Designing an antibody against an Archaeoglobales DUF86 protein

The starting design is an antibody Fv that the model cannot place reliably on its target, a DUF86 domain-containing protein from Archaeoglobales.

Target: MRESIKLYQHSERLKSEIMIGVRLVKALESLRDEEFDGGSKIVSEFFSALNVEVGIAYNSTKDERFREVYEIFSDVDPVEIDSTMEKLRRAMIIIANCALDAYEDLQRAGLFK

Starting design: VH: QVQLVETGGGLVQPGGSLRLSCEASEITLSDYTMTWVRQAPGKGLEWVSLIRRRGSIHLSDSLKGRFTVSRDNSKNTMNLEMNSLRAGDTAVYYCARTNPLLMDGMDVWGQGTTVTVSS VL: AIQLTQSPSSLSASVGDRVTITCQATHDILGELNWYQQKPGKAPKLLIYDFNKLHTGVPSRFSGSGFGTTFTFTISSLQPEDIATYFCHQAFSFPNIFGPGTKVEIK

Folding the sequences together gives this model.
């Protein structure tokens, strides 16, 4: 029960944070020259912070899928737009499955109407 | 006004080749992600390919090996080279500007150029 | 690959009616869904991006909503100039597939 609640909370939060990453990378793609270089440094700091949140989720739940996501984000280079977007998509698929599993467990326990 | 104009359509026999061009006015194409979309007569829209601002290319899997997309910055054009054409390639071909700030929405479209593959 | 369906495939309604079109994806696309209007003989026109945001210059009678894999496009009061085919489009992954379209006509 408490483990499924933790899994749900971390998974839903991380889904939202990954979507922020998607928006930031698309905004970065629209920048040019010096603005792109500056933007890429800011987006790098976002990914660093995101992976701290993934590590917290792993430590809280011990679910190995968060360790997998941690590895996905461990070598992000935002200058590489296509590679970064693919990492975000891969991570989101994993996190969405975590959220779904937790939702179904909580639904069976009668916590969702 | 930003305009995109496609050229190079026409009648071609099966197995033939065509080269389509998309020319932009009022914008520099290499500053944007550019996309090819096609529409067979009476059918829906089909994504064909894109070229990102920074040069990476994505092409529909079913068209790999037959179609090639490229950009010529000196002419401010995007090109679609079509080889080994089949009846199923008959369509109106559109170029479009893809805007990442609009969640990759295509906010500027050309009028299209018609490709007919007929024996 | 992600597939999109649209329902209905066609509809006929009166001026002033509320019109609703549904787009369903086979996978979660995280709201990266756009809506286009195509009038006969014309290129498509972007109406809605990011599932619920109106593109500049689009009348407020158009709206979008969605959750999960199901997205809805609404015309709150159908006008004669809204006769067109409407397409959804996912931009989440390649290939960036379009829905099959919904043809809207006036009775």
């Amino acid at each position: 029960m408490r483990e499924s609640i933790k899994l749900y909370q971390h998974s839903e939060r991380l889904k939202s944070e990954i979507m922020i990453g998607v928006r930031l990378v698309k905004a970065l793609e629209s920048l040019r020259d010096e603005e792109f270089d500056g933007g890429s440094k800011i987006v790098s700091e976002f990914f660093s912070a995101l992976n701290v949140e993934v590590g917290i989720a792993y430590n809280s739940t011990k679910d190995e899928r968060f360790r997998e996501v941690y590895e996905i984000f461990s070598d992000v280079d935002p200058v590489e737009i296509d590679s970064t977007m693919e990492k975000l998509r891969r991570a989101m698929i994993i996190i969405a499955n975590c959220a779904l599993d937790a939702y179904e467990d909580l639904q069976r326990a009668g916590l969702f109407k | 006004q930003v305009q995109l104009v496609e050229t190079g359509g026409g009648l071609v026999q099966p197995g033939g080749s065509l080269r389509l061009s998309c020319e932009a006015s009022e914008i520099t194409l290499s500053d944007y992600t550019m996309t090819w979309v096609r529409q067979a007569p009476g059918k829906g829209l089909e994504w064909v390919s894109l070229i990102r601002r920074r040069g990476s290319i994505h092409l529909s899997d079913s068209l790999k090996g037959r179609f090639t997309v490229s950009r010529d910055n000196s002419k401010n054009t995007m090109n679609l080279e079509m080889n080994s054409l089949r009846a199923g390639d008959t369509a109106v071909y559109y170029c479009a500007r893809t805007n990442p700030l609009l969640m990759d929405g295509m906010d500027v479209w050309g009028q299209g150029t018609t490709v007919t593959v007929s024996s | 690959a992600i597939q999109l369906t649209q329902s209905p495939s066609s509809l006929s309604a009166s001026v002033g009616d509320r019109v609703t079109i549904t787009c369903q994806a086979t996978h979660d696309i995280l709201g990266e869904l756009n809506w286009y209007q195509q009038k006969p003989g014309k290129a498509p026109k972007l109406l809605i991006y990011d599932f619920n945001k109106l593109h500049t210059g689009v009348p407020s009678r158009f709206s979008g909503s969605g959750f999960g894999t199901t997205f809805t496009f609404t015309i709150s009061s159908l006008q004669p100039e809204d006769i067109a085919t409407y397409f959804c489009h996912q931009a989440f992954s390649f290939p960036n597939i379009f829905g099959p379209g919904t043809k809207v006509e006036i009775k």

All structures and effects on binding here come from computer prediction, with no laboratory measurement. Binder residues are marked HC (heavy chain) or LC (light chain) and numbered sequentially along each chain; unmarked residues belong to the target. Each variant is built on the baseline, the best design so far, and compared with it.

1. Problem: HC methionine 103, in CDR-H3, has no dependable contacts yet. Does swapping it to phenylalanine improve the fit?

Solution: No, predicted binding worsens, and the swap is dropped. The pose remains uncertain, so contacts cannot explain why.

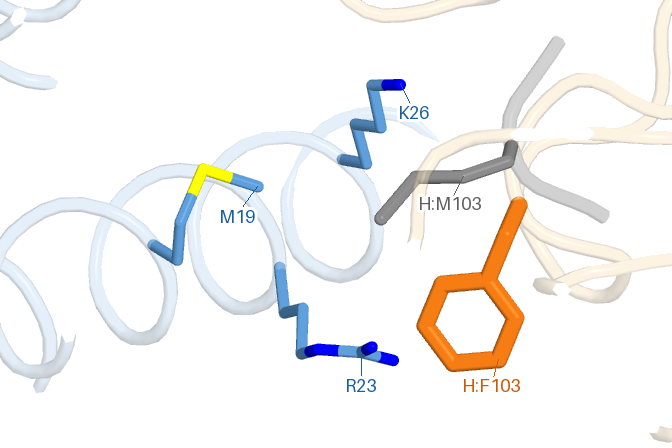
HC methionine 103 to phenylalanine near Met19, Arg23 and Lys26, with the old side chain gray, the new orange and target residues blue. Here and below, any dashes link polar atoms that lie close in one sampled model; a bond that most other predictions lack is treated as absent in the text.

2. Problem: How does binding shift with HC arginine 52 to phenylalanine (CDR-H2) plus HC aspartate 104 to tyrosine (CDR-H3), neither having known partners?

Solution: The prediction shifts downward, and both are discarded. Aromatic rings replace charges without settling the pose, and neither swap can be blamed individually.

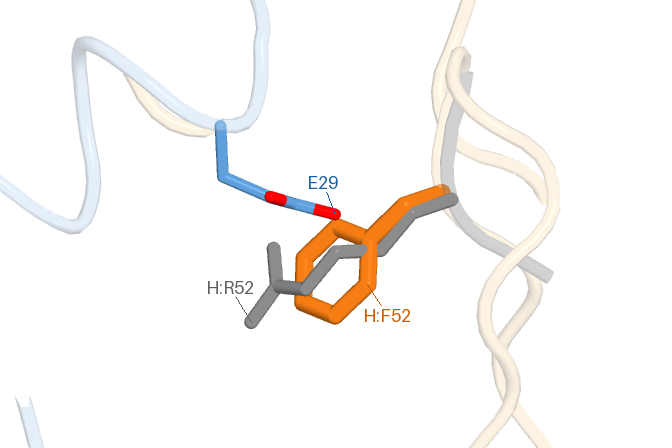
HC arginine 52 to phenylalanine near Glu29, with the old binder overlaid on the new pose.

3. Problem: My budget covers only improvements. Does HC aspartate 104 to serine qualify, at this still unplaced position?

Solution: It doesn't; modelled binding goes down, so aspartate stays. The lost charge may matter, but there is no reliable pose to check.

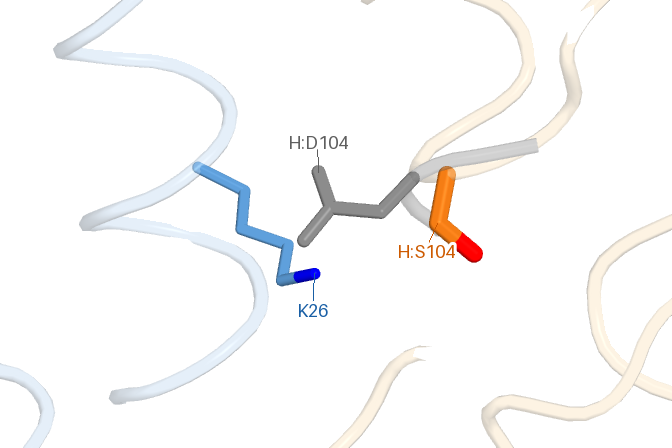
HC aspartate 104 to serine near Lys26.

4. Problem: HC Arg52 likewise lacks established partners. True or false: swapping it to asparagine costs binding.

Solution: True, predicted binding falls, and arginine remains. Asparagine is shorter and neutral, but the unresolved pose leaves the cause open.

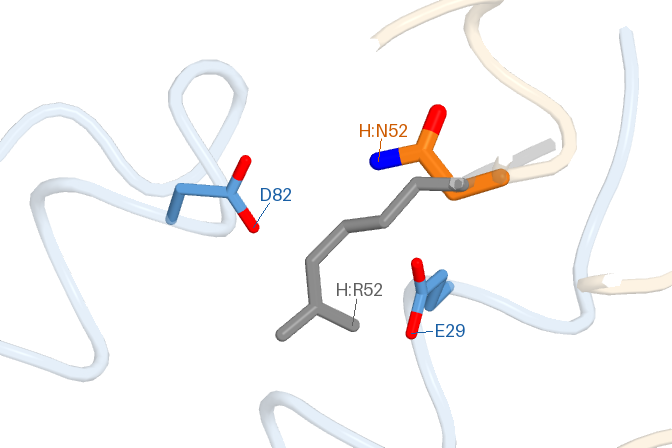
HC arginine 52 to asparagine near Glu29 and Asp82.

5. Problem: Does LC leucine 30 to phenylalanine, at a CDR-L1 position without trustworthy contacts, improve complementarity?

Solution: Yes, predicted binding improves, making this the baseline. A credible pose emerges, with the ring against the target's helical Met19 and Met92. Flexible, nonpolar methionines mold well around aromatic rings, which may anchor the binder.

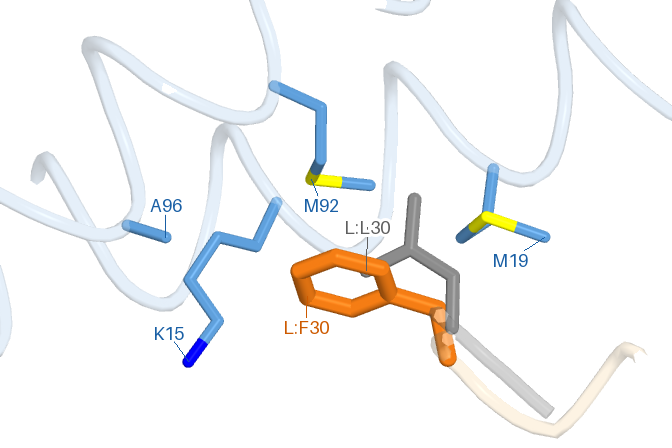
LC leucine 30 to phenylalanine near Lys15, Met19, Met92 and Ala96.

6. Problem: LC Phe30 rests on Met19 and Met92. Which way, if any, does binding move with phenylalanine 30 to tryptophan?

Solution: Downward, in the model, so phenylalanine stays. Tryptophan keeps both methionines and reaches Ala96, but its bulkier ring may sit less comfortably.

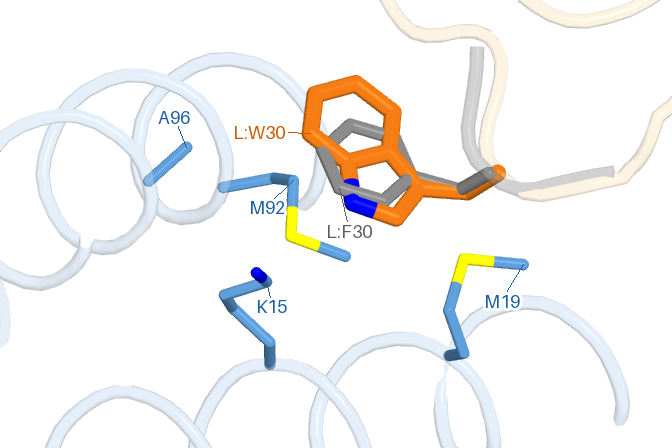
LC phenylalanine 30 to tryptophan near Met19, Met92 and Ala96.

7. Problem: LC Phe92, in CDR-L3, lies against target Arg89 and Met92. If I can fund only gains, does phenylalanine 92 to tryptophan qualify?

Solution: It qualifies; predicted binding goes up, and the swap joins the baseline. Tryptophan keeps both partners and adds a backbone hydrogen bond with Arg89, while LC Glu32 loses touch with Met19. The new bond and broader ring plausibly outweigh that loss.

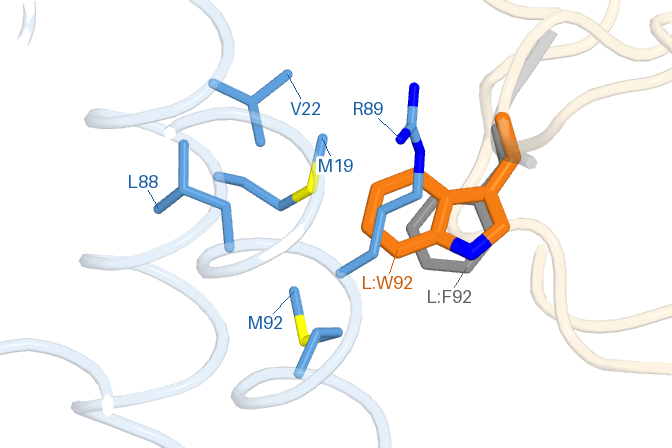
LC phenylalanine 92 to tryptophan near Val22, Arg89 and target Met92.

8. Problem: HC Thr33, in CDR-H1, hydrogen-bonds to Glu29. True or false: threonine 33 to valine sacrifices binding.

Solution: False; the model shows a gain, and valine is carried forward. It nestles against Glu29 without the hydrogen bond, and HC Arg54 loses contact with Phe36. Perhaps the hydroxyl's bond does not repay the cost of shedding water.

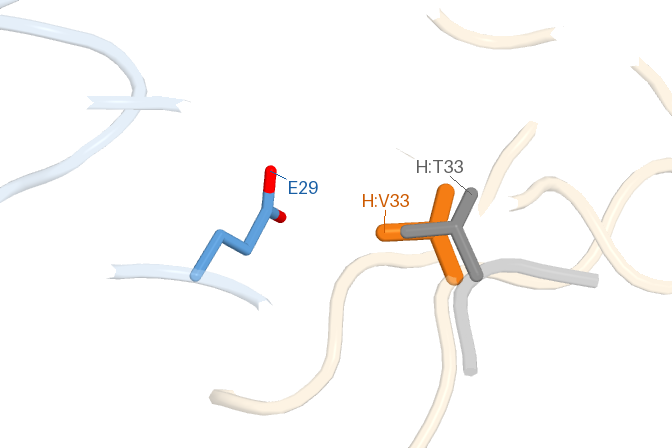
HC threonine 33 to valine beside Glu29.

9. Problem: HC Arg52 now forms salt bridges with Glu29 and Asp82, touches Ile81 and Asp82, and sits near the similarly charged Arg89. Does arginine 52 to lysine fit better?

Solution: No, computed binding worsens, so arginine is retained. Lysine keeps the bridges and avoids Arg89 but loses Ile81. HC Val33 also loses its contact with Glu29, and HC His58 its packing against Asp82. Arginine's broad, flat tip probably supports this cluster in ways charge alone cannot.

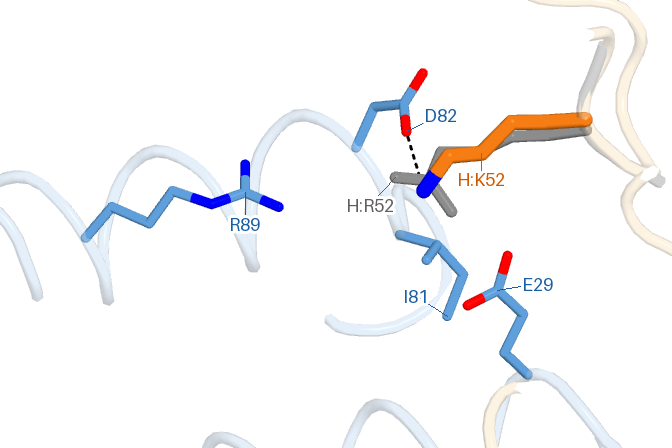
HC arginine 52 to lysine among Glu29, Ile81, Asp82 and Arg89.

10. Problem: HC Ser56 (CDR-H2) hydrogen-bonds to Asp82, and LC Glu32 (CDR-L1) forms a salt bridge with Lys26. How does binding respond to HC serine 56 to glutamate plus LC glutamate 32 to methionine?

Solution: The prediction shifts upward, and both enter the baseline. HC Glu56 leans on Asp82 near the negative Glu80, while LC Met32 only grazes Met19, Val22 and Lys26. Lys26 now lies against HC Asp104 and near the positive HC Arg52. With polar bonds lost and like charges closer, the contacts do not readily explain the gain, and neither swap earns separate credit.

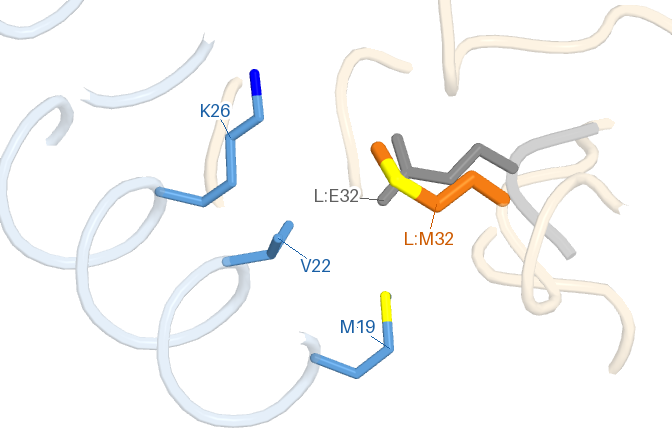
LC glutamate 32 to methionine near Met19, Val22 and Lys26.

11. Problem: HC Gly105 (CDR-H3) and LC Gly31 (CDR-L1) make no consistent target contact. Paying only for improvements, should I order HC glycine 105 to alanine with LC glycine 31 to serine?

Solution: No; predicted binding is essentially flat, and both glycines stay. Alanine finds no lasting partner, while serine hydrogen-bonds to Arg23, a bond that may merely replace one with water.

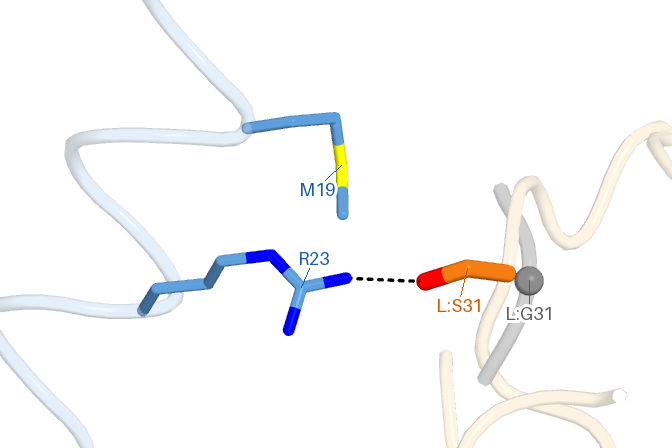
LC glycine 31 to serine near Met19 and Arg23.

12. Problem: HC Asp31, in CDR-H1, lies against Arg32 in a target loop and forms a salt bridge with it. True or false: aspartate 31 to glutamate costs binding.

Solution: False; modelled binding is about the same, so the baseline stands. Glutamate makes the same contacts, suggesting that the flexible arginine accommodates either length of acid.

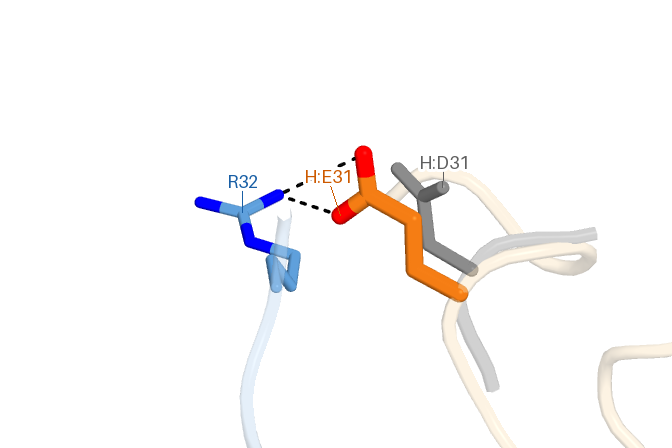
HC aspartate 31 to glutamate beside Arg32.

13. Problem: HC Val33 sits against Glu29. Does valine 33 to leucine improve complementarity?

Solution: No, predicted binding is roughly unchanged, and valine stays. Leucine still meets Glu29, and HC Pro100 gains contact with Ser30. Either nonpolar side chain appears sufficient.

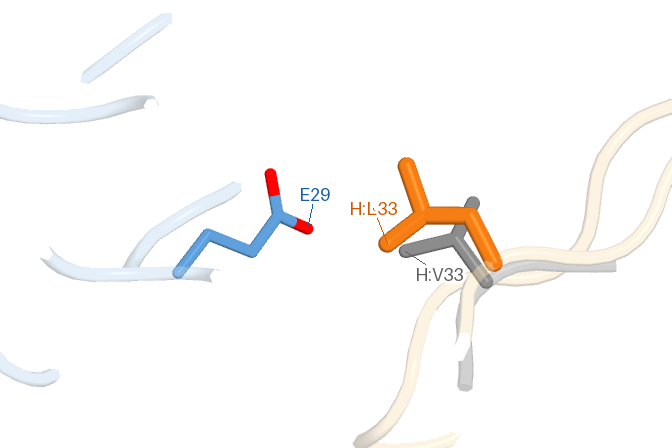
HC valine 33 to leucine beside Glu29.

14. Problem: HC Arg53, in CDR-H2, hydrogen-bonds to the backbone of Glu29 and Leu31. Does binding shift with arginine 53 to lysine?

Solution: Not appreciably in the prediction, so arginine remains. Lysine preserves those bonds and also presses against Glu29. These backbone carbonyls seem to accept either positive donor.

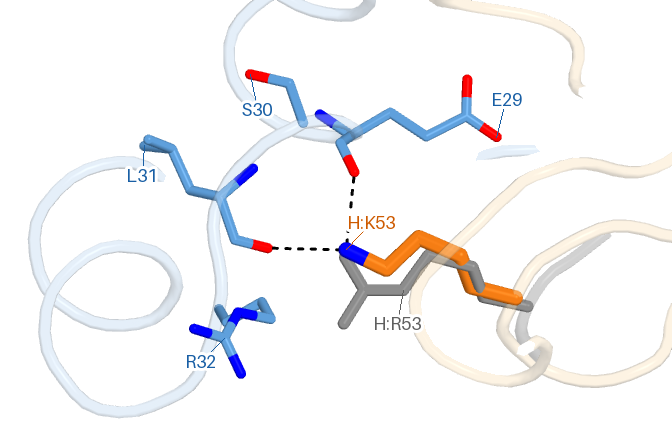
HC arginine 53 to lysine near Glu29, Ser30, Leu31 and Arg32.

15. Problem: LC Phe30 still contacts Met19 and Met92. On a budget reserved for gains, does phenylalanine 30 back to leucine qualify?

Solution: It doesn't; expected binding goes down, and phenylalanine stays. Leucine reaches both methionines but probably covers them less fully. Since tryptophan also fares worse, a medium-sized ring appears to fit best.

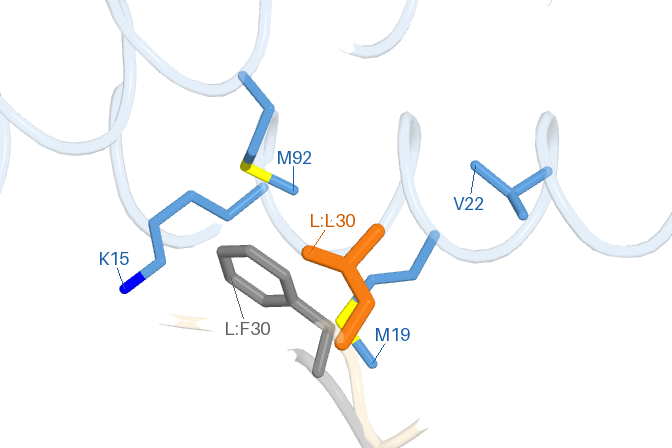
LC phenylalanine 30 to leucine near Met19, Val22 and Met92.

16. Problem: HC Pro100, in CDR-H3, is tucked against Lys26 and Glu29. True or false: proline 100 to arginine costs binding.

Solution: True, predicted binding falls sharply, and the swap is rejected. The model can no longer place the binder reliably. Arginine may crowd the interface, repel Lys26 or loosen a loop that proline holds in shape.

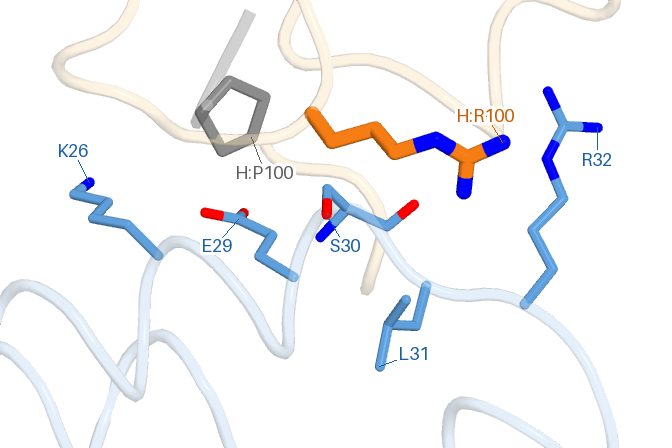
HC proline 100 to arginine near Lys26 and Glu29, with the variant overlaid on the earlier design's pose.

The best design is variant 10, carrying HC Val33 and Glu56 with LC Phe30, Met32 and Trp92. Its predicted binding is far better than the start's, and its modelled interface is well defined.

Final design: VH: QVQLVETGGGLVQPGGSLRLSCEASEITLSDYVMTWVRQAPGKGLEWVSLIRRRGEIHLSDSLKGRFTVSRDNSKNTMNLEMNSLRAGDTAVYYCARTNPLLMDGMDVWGQGTTVTVSS VL: AIQLTQSPSSLSASVGDRVTITCQATHDIFGMLNWYQQKPGKAPKLLIYDFNKLHTGVPSRFSGSGFGTTFTFTISSLQPEDIATYFCHQAWSFPNIFGPGTKVEIK

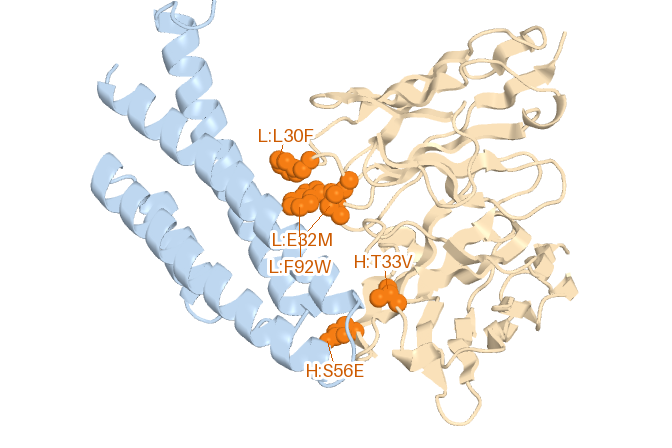
The final complex, with the target pale blue, the binder pale orange and side chains that differ from the start as orange spheres.

What does this target want? The predictions favor aromatic cover for its helical face: phenylalanine at LC 30 over Met19 and Met92, and tryptophan at LC 92 against Val22, Arg89 and Met92. Around Glu29 they favor proline at HC 100, valine or leucine at HC 33, arginine at HC 52 bridging to Asp82, and arginine or lysine at HC 53 for the target backbone.

Opposite charges complete the modelled interface. Either acid at HC 31 meets Arg32, and HC Asp104 pairs with Lys26. LC Asp50 pairs with Arg23 and HC Arg54 with Glu80, though neither position is varied. HC Glu56 and LC Met32 are supported only as a pair.

The predictions argue against leucine or tryptophan at LC 30, replacing HC Arg52 even with lysine, and especially arginine at HC 100. Serine at HC 104 and phenylalanine at HC 103 also fare worse, though only before a pose is established. An extra contact or hydrogen bond does not by itself ensure better predicted binding.